The target is aspartate racemase from Alteromonadales, possibly a single domain of it.

Target sequence: MRTRNTINFIIDKYKAAGATSIIPCNSVRFVSDFIGELPERWESYDRDKLIKAVREICELGVTKGKLKRKREKNSKGYIYLIIS

Starting antibody Fv, with each chain numbered sequentially: VH: EVQLQESGPSLVKPSQTLSLTCSVTGDSGKSKSLSWIRKFPGNKLEYMGYILSKKLIDYHPSLKSRISITRDTSKNQYYLQLNSVTTEDTATYYCARSSFVYWGQGTSVTVSS VL: DIVLTQSPATLSVTPGDSVSLSCRASQSIYEDLHWYQQKSHESPRLLIKYASKQHSGIPSRFSGSGSGTDFTLSINSVETEDFGMYFCQQRFTNPTTFGGGTKLEIK

This is the structural model for those sequences.
């Protein structure tokens, strides 16, 4: 699965579940539900690497106009709002 | 259809290790993660931990010193070990998958002398 | 840990009544709040995801609302099969935690 397809795939999984945003730091359990449908390297990730991979996907989603960043006050990371 | 079934002893003595197995059938093999949850007398639910792989295992902080979650992918089985149990570990133990959509039937464990 | 406080602890109703069950979080969890039903001698059943999204196959009489710290599960016209325990769960932070439950019982 190409990186472009991975972005769309992950966003679509969140949307189908009913989420309106993606928060990388709490994404591990949810992404793990479908990790076998992602490129094989994802199954070798530890917690920190998985979170980093989701964050990178979210930043690419912002670049492609599929997500919008929202920084919470006193937060060191972003929440990524899903653009309908 | 995905089915989960817990198995193991129904009675364990204090200070011993509780060992449970969750057997999974009817899945495509795409989902590899599994969570353990327990329900105490009085209907309190507690998440215990989660496994995806040897590199990605998550434990409830209060249990981290005495819990171990492992899996055998060839058997599609998942294992819970809880060391040094006390009567406060008396509960019904569940395994769950797919963001807590699929649950086993639960297995009742009593910790008593 | 995020504490979820459910109220009331017990709700006695007659079939056909409409009810609301409350879940309050000790800090904002945005919409990362999920509802379950558990009947006697059964496993929990997922009803509502992300505060308001019905899980597949759940009757339309179950609906959820809220965000931040205050959440509500609504059951419009309670049916006899709806009696049992209801739990909320947050997945916003580790560890994921559950509320203490509300027992829905026949009056």
């Amino acid at each position: 699965m190409r990186t472009r397809n991975t972005i769309n795939f992950i966003i679509d999984k969140y949307k189908a579940a009913g989420a309106t945003s993606i928060i990388p730091c709490n994404s591990v359990r949810f992404v793990s539900d479908f990790i076998g449908e992602l490129p094989e390297r994802w199954e070798s990730y530890d917690r920190d690497k998985l979170i980093k991979a989701v964050r990178e996907i979210c930043e690419l989603g912002v670049t492609k106009g599929k997500l919008k960043r929202k920084r919470e006050k006193n937060s060191k990371g972003y929440i990524y709002l899903i653009i309908s | 259809e995905v089915q989960l079934q817990e198995s193991g002893p129904s009675l364990v003595k204090p200070s011993q290790t509780l060992s449970l197995t969750c057997s999974v059938t009817g899945d495509s093999g795409k989902s590899k993660s599994l969570s353990w949850i327990r329900k105490f007398p009085g209907n309190k639910l507690e998440y215990m931990g989660y496994i995806l792989s040897k590199k990605l295992i998550d434990y409830h902080p209060s249990l981290k010193s005495r819990i171990s979650i492992t899996r055998d992918t060839s058997k599609n089985q998942y294992y819970l070990q809880l060391n040094s149990v006390t009567t406060e570990d008396t509960a019904t133990y569940y395994c769950a998958r797919s963001s807590f959509v699929y649950w086993g039937q639960g297995t009742s464990v009593t910790v008593s002398s | 840990d995020i504490v979820l406080t459910q109220s009331p602890a017990t709700l006695s109703v007659t079939p056909g009544d409409s009810v609301s069950l409350s879940c309050r979080a000790s800090q904002s969890i945005y919409e990362d709040l999920h509802w379950y039903q558990q009947k006697s001698h059964e496993s929990p059943r997922l009803l509502i995801k992300y505060a308001s999204k019905q899980h597949s196959g759940i009757p339309s009489r179950f609906s959820g609302s809220g965000s931040g710290t205050d959440f509500t599960l609504s059951i419009n016209s309670v049916e006899t099969e709806d009696f049992g325990m209801y739990f909320c769960q947050q997945r916003f932070t580790n560890p994921t935690t559950f509320g203490g439950g509300t027992k829905l019982e026949i009056k």

All structures and binding effects described here are computed, not measured.

Q: Light-chain Arg91, in CDR-L3, only grazes the target's Asn26 and Arg29. What happens when it becomes methionine, R91M?

A: Predicted binding is essentially unchanged, and the starting design remains the parent. Methionine brushes the same residues just as lightly, which suggests that the positive charge here matters little.

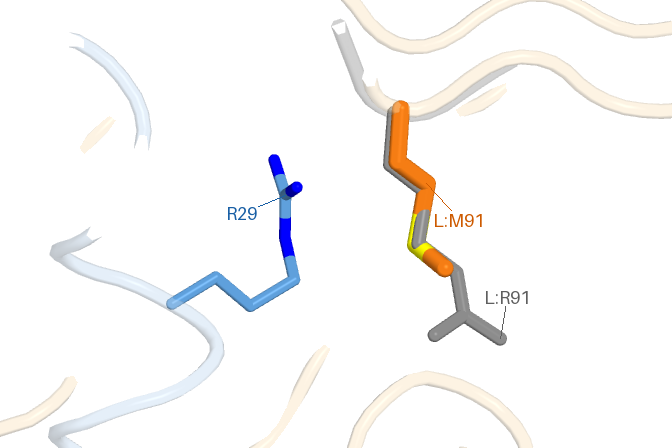
Light-chain R91M beside target Arg29, with the old side chain in gray, the new one in orange and the target's residues in blue. Dashes in these pictures mark polar contacts in a single prediction; some don't hold up in repeat predictions, and the text doesn't count them.

Q: Heavy-chain Ser53, in CDR-H2, makes only faint contact with the target's Glu43. What does S53G do?

A: It is predicted to impair binding and is dropped. Glycine has no lasting contact with the target, although heavy-chain Tyr50 gains one with the target's Val28. So faint a lost contact hardly explains the result; glycine may make the loop too flexible.

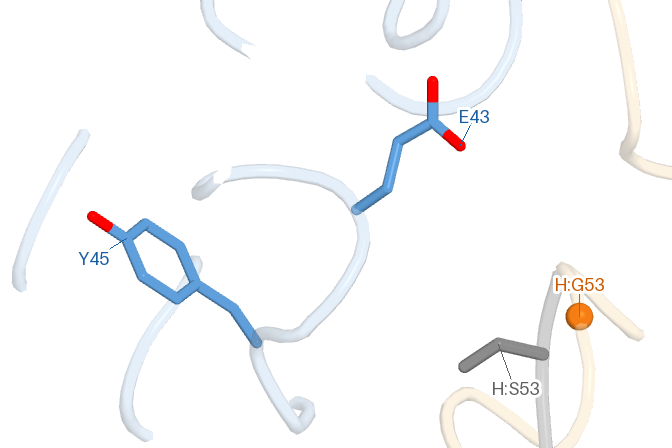
Heavy-chain S53G near target Glu43 and Tyr45.

Q: What about S53E, which puts glutamate in place of that same heavy-chain serine at the edge of the target's Glu43?

A: This is also a predicted loss, so serine stays. Glutamate finds no stable partner, and heavy-chain Leu56 loses touch with the target's Val28. Repulsion from Glu43 may contribute, but it cannot account for glycine. A possible common reason is that serine supports the local shape of the loop.

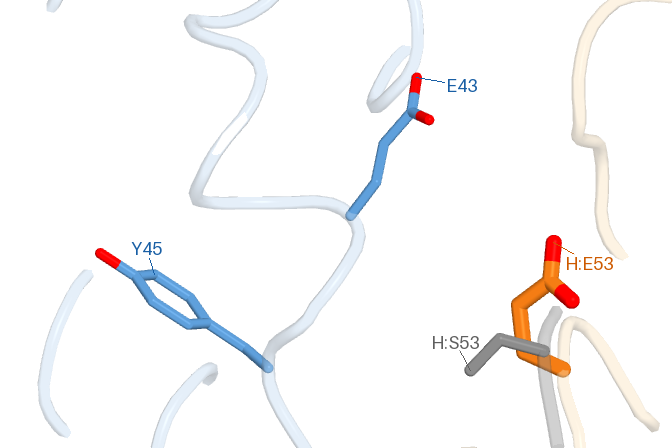
Heavy-chain S53E near target Glu43 and Tyr45.

Q: Heavy-chain Lys32, in CDR-H1, forms a salt bridge with the target's Glu43. How does K32R compare?

A: The prediction hardly moves, and lysine is retained. Arginine preserves the salt bridge and also rests against Glu43, while heavy-chain Tyr50 picks up the target's Val28. Either positive side chain seems able to serve this acidic partner.

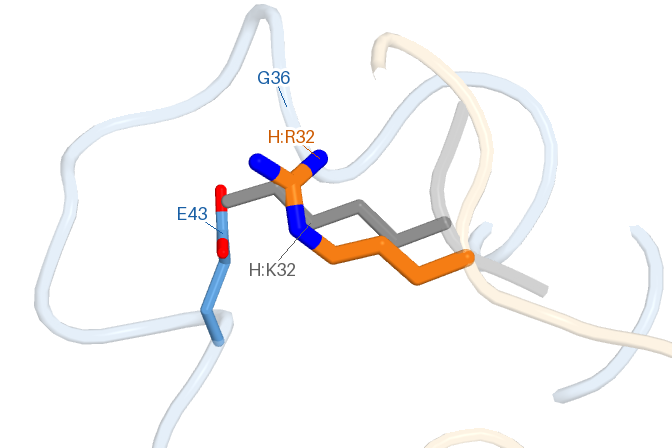
Heavy-chain K32R with target Gly36 and Glu43.

Q: Heavy-chain Ser33 lightly brushes Ser32 and Asp33 on a target helix. What follows from removing its hydroxyl with S33A?

A: There is no clear change in predicted binding, so the parent stands. Alanine settles against the target's Ser32. The hydroxyl appears dispensable, with one small side chain fitting about as well as the other.

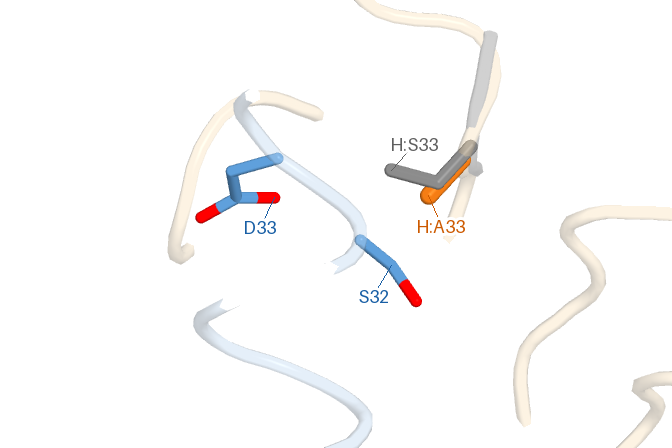
Heavy-chain S33A facing target Ser32 and Asp33.

Q: Heavy-chain Leu56, in CDR-H2, lies against the target's Val28, Asp46 and Arg47. What is the effect of the smaller, polar replacement L56S?

A: Predicted binding stays level, and the mutation is not carried forward. Serine only skims those residues and the target's Tyr45 and Leu50. Elsewhere, heavy-chain Lys30 gains backbone hydrogen bonds with the target's Ile35 and Gly36, and heavy-chain Lys32 meets Ile35. These may offset the lost packing, or the leucine may contribute little to begin with.

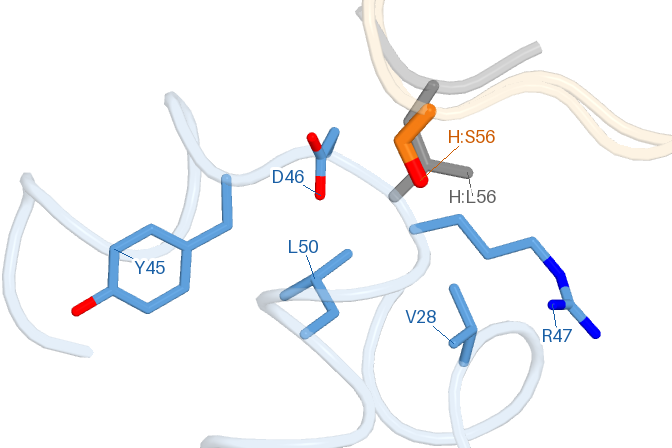
Heavy-chain L56S among target Val28, Tyr45, Asp46, Arg47 and Leu50.

Q: Heavy-chain Leu52 sits against the target's Ser32 and Ile35. What happens when L52E brings a charge there?

A: The result is neither a predicted gain nor a loss, and leucine stays. Glutamate keeps the same contacts, probably through the nonpolar stem of its side chain. Heavy-chain Lys55 gains a hydrogen bond to the backbone of the target's Ser44, while heavy-chain Leu56 loses the target's Val28.

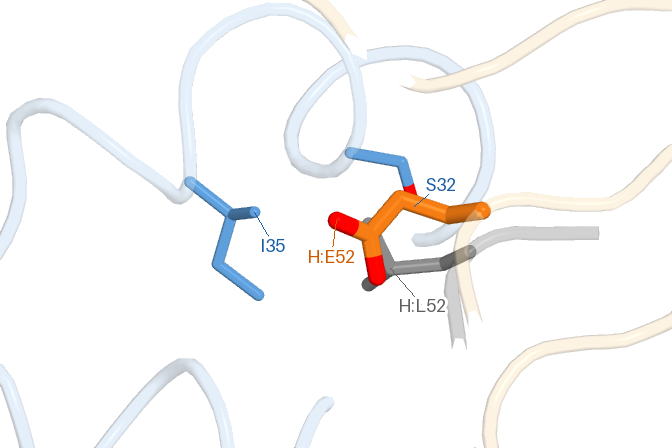
Heavy-chain L52E against target Ser32 and Ile35.

Q: Light-chain Phe92, in CDR-L3, rests on the target's Ile23 and makes a backbone hydrogen bond to its Asn26. What does adding a hydroxyl with F92Y do?

A: It is predicted to improve binding, and this design becomes the parent. Tyrosine keeps both interactions and adds a hydrogen bond to the target's Glu72, while light-chain Tyr30 gives up its own hydrogen bond and packing there. The likely advantage is that one side chain now serves both a hydrophobic neighbor and an acidic one.

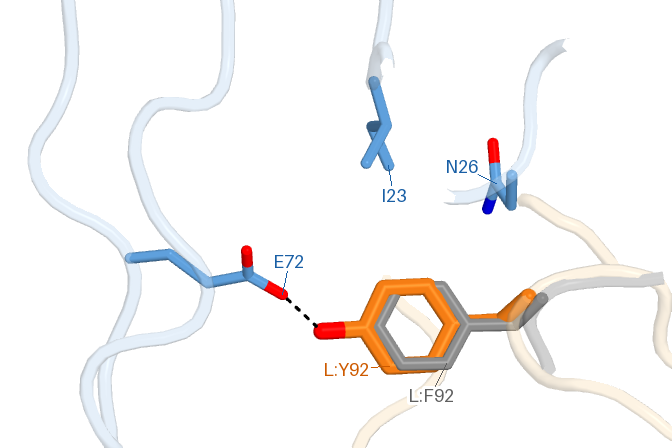
Light-chain F92Y with target Ile23, Asn26 and Glu72.

Q: In the new parent, heavy-chain Ser53 still just grazes the target's Glu43. How does S53G fare in this setting?

A: It brings a large predicted loss and is discarded. Glycine again makes no lasting contact, though light-chain Tyr30 recovers its hydrogen bond and packing with the target's Glu72. The contacts do not explain the size of the loss, but the repeated direction fits a structural role for the serine.

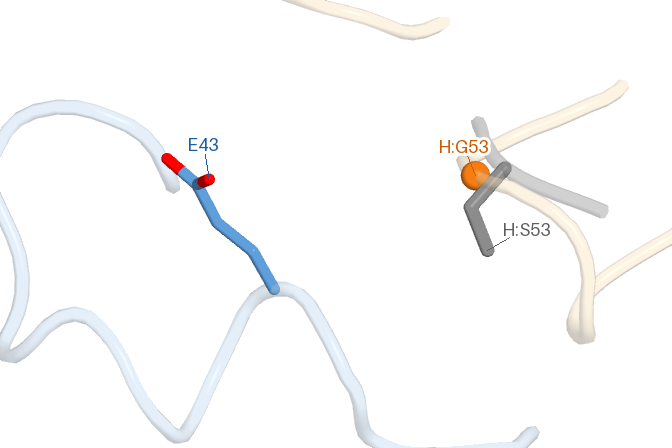
Heavy-chain S53G near target Glu43.

Q: Heavy-chain Lys55, in CDR-H2, leans on the target's Asp46. What comes of the uncharged replacement K55N?

A: Binding is predicted to be much the same, and the parent is kept. Asparagine maintains the contact with Asp46 and hydrogen-bonds to the backbone of the target's Ser44. A positive charge seems unnecessary here, at least when a neutral polar group takes its place.

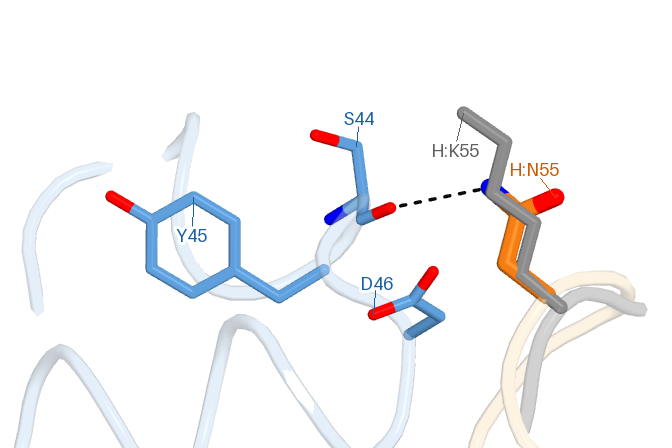
Heavy-chain K55N beside target Ser44, Tyr45 and Asp46.

Q: Heavy-chain Ser33 has only glancing contact with the target's Ser32 and Asp33. What happens with the long, positive side chain of S33K?

A: The mutation is predicted to impair binding severely, so serine stays. Lysine does form a salt bridge with Asp33, presses against it and Ser32, and hydrogen-bonds to the target's Ser32 and Arg29 backbone. Light-chain Tyr30 also regains contact with the target's Glu72. However, heavy-chain Phe100 loses the target's Arg29, and heavy-chain Leu56 loses its Asp46. Since alanine is tolerated, lysine is probably too bulky and disturbs the surrounding fit.

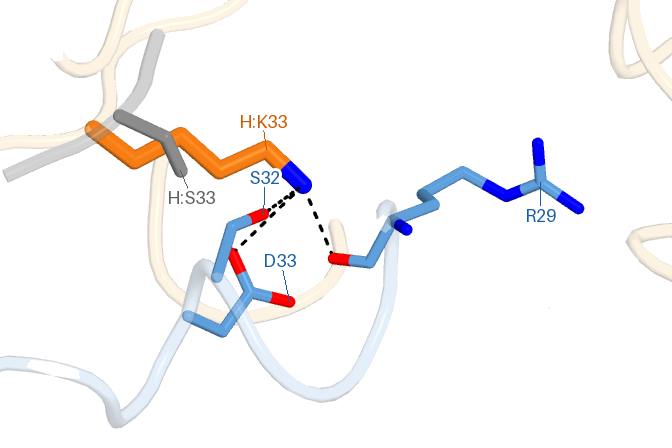
Heavy-chain S33K with target Arg29, Ser32 and Asp33.

Q: Heavy-chain Leu56 contacts the target's Val28, Asp46 and Arg47. What does the negative charge of L56D do among them?

A: A large predicted loss follows, and the parent is unchanged. Aspartate stays against Asp46 and Arg47 and hydrogen-bonds to the Arg47 backbone, but leaves Val28. Heavy-chain Leu52 loses the target's Ser32, and heavy-chain Lys55 loses Asp46. Serine was tolerated here in the earlier parent, so the likelier problem is a negative charge beside Asp46 rather than the missing leucine.

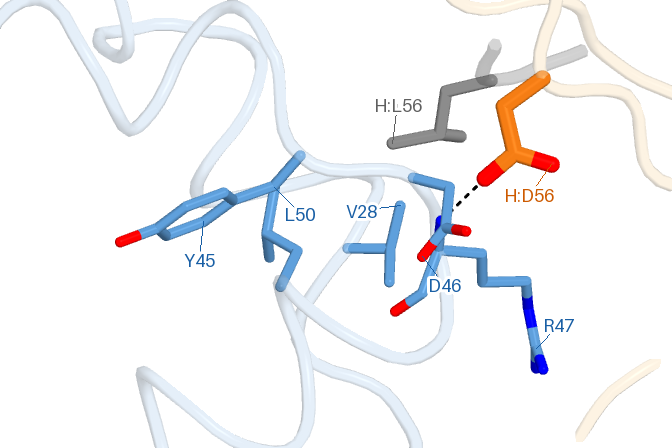
Heavy-chain L56D among target Val28, Tyr45, Asp46, Arg47 and Leu50.

Q: Light-chain Tyr30, in CDR-L1, lies against Ile79 on a target strand. What does the larger ring of Y30W bring?

A: Predicted binding holds steady, and tyrosine is retained. Tryptophan spreads across the target's Lys70, Glu72, Ile79 and Leu81 and hydrogen-bonds to its Ser21, while light-chain Glu31 settles against the target's Thr20. The contacts do not explain why this broader footprint brings no advantage.

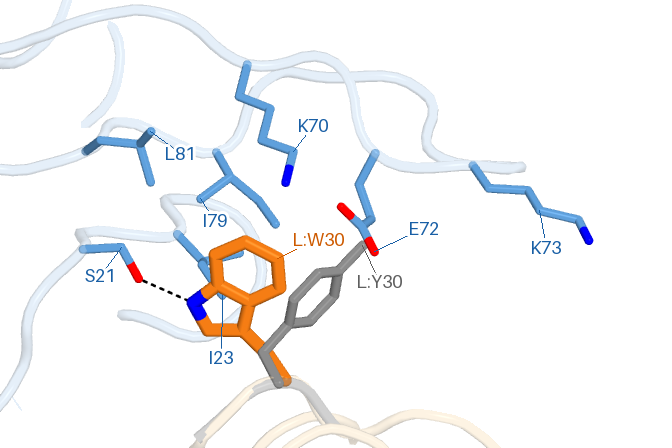
Light-chain Y30W with target Ser21, Lys70, Glu72, Ile79 and Leu81.

Q: Light-chain Asp32, also in CDR-L1, scarcely reaches the target's Asn26. What happens with D32Y?

A: This is a predicted gain, and the design becomes the parent, now carrying both F92Y and D32Y. Tyrosine lies against the target's Ile23 and Asn26 and hydrogen-bonds to its Ser21 backbone. Light-chain Glu31 also bonds to that backbone, and light-chain Tyr30 and Tyr92 both close in on the target's Glu72. The ring probably fills space that aspartate leaves open, while its hydroxyl satisfies a backbone group in the target's loop.

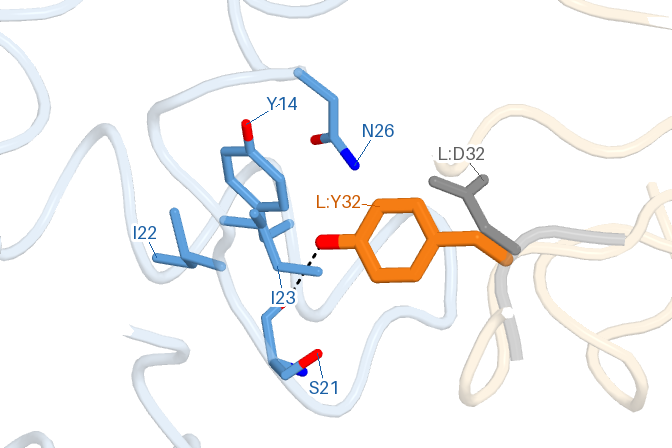
Light-chain D32Y with target Ser21, Ile23 and Asn26.

Q: Light-chain Tyr92 now rests against the target's Ile23 and Glu72, hydrogen-bonds to its Glu72 and Asn74, and keeps the backbone bond to its Asn26. What does Y92D do?

A: It is predicted to impair binding, so tyrosine stays. Aspartate keeps the backbone bond and adds a side-chain hydrogen bond to Asn26, but loses Ile23, Glu72 and Asn74. Light-chain Lys49 and Lys53 also lose the target's Ala17. A short acid presumably can neither cover Ile23, as both aromatic residues do, nor donate a hydrogen bond to Glu72, as tyrosine does.

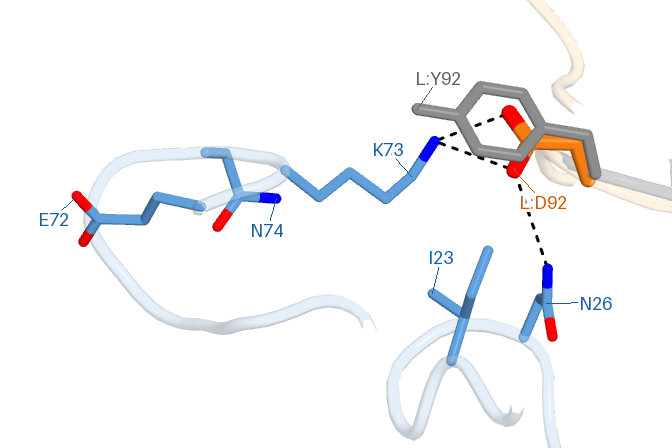
Light-chain Y92D with target Ile23, Asn26, Glu72 and Asn74.

The best design overall carries light-chain D32Y and F92Y, with the heavy chain unchanged. It shows a large predicted gain over the start, and its interface is modelled with confidence.

Final design: VH: EVQLQESGPSLVKPSQTLSLTCSVTGDSGKSKSLSWIRKFPGNKLEYMGYILSKKLIDYHPSLKSRISITRDTSKNQYYLQLNSVTTEDTATYYCARSSFVYWGQGTSVTVSS VL: DIVLTQSPATLSVTPGDSVSLSCRASQSIYEYLHWYQQKSHESPRLLIKYASKQHSGIPSRFSGSGSGTDFTLSINSVETEDFGMYFCQQRYTNPTTFGGGTKLEIK

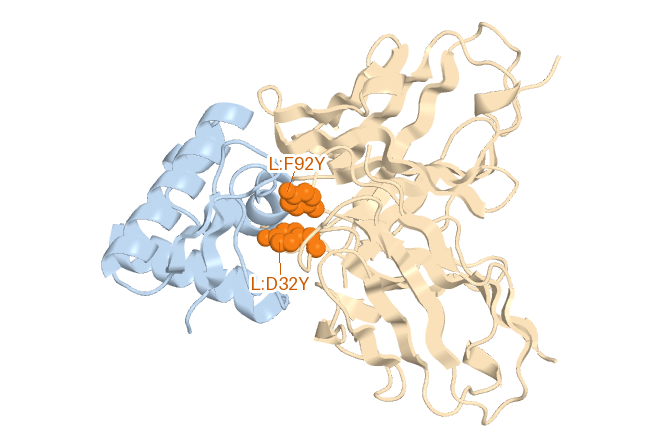
The whole final complex, with the target in pale blue, the binder in pale orange and the side chains that differ from the start as orange spheres.

Q: What, then, does this target want from a binder?

A: The predictions favor tyrosines at light-chain positions 32 and 92, where rings cover the target's Ile23 and hydroxyls reach its Ser21 backbone, Glu72 and Asn74. Aspartate does less well at both. Around them, light-chain position 30 takes either tyrosine or tryptophan against the target's Ile79, light-chain Glu31 hydrogen-bonds to the target's Thr20 and Ser21, and light-chain Lys49, Tyr50 and Lys53 cover the target from Ala17 to Ala19.

The target's Arg29 is surrounded by heavy-chain Tyr47, Tyr50 and Phe100 and light-chain Thr96, and its Asp33 hydrogen-bonds with heavy-chain Ser99, though no trial varies these binder positions. Elsewhere on the heavy chain, the predictions favor a small residue at 33 and serine at 53, and accept lysine or arginine at 32 opposite the target's Glu43. Heavy-chain positions 52 and 55 and light-chain position 91 tolerate the replacements tried.

The choices to avoid on the heavy chain are a long side chain such as lysine at 33, glycine or glutamate at 53, and aspartate at 56 beside the target's Asp46. Added contacts, even a salt bridge, appear to offer no predicted benefit when they come at the cost of the surrounding fit.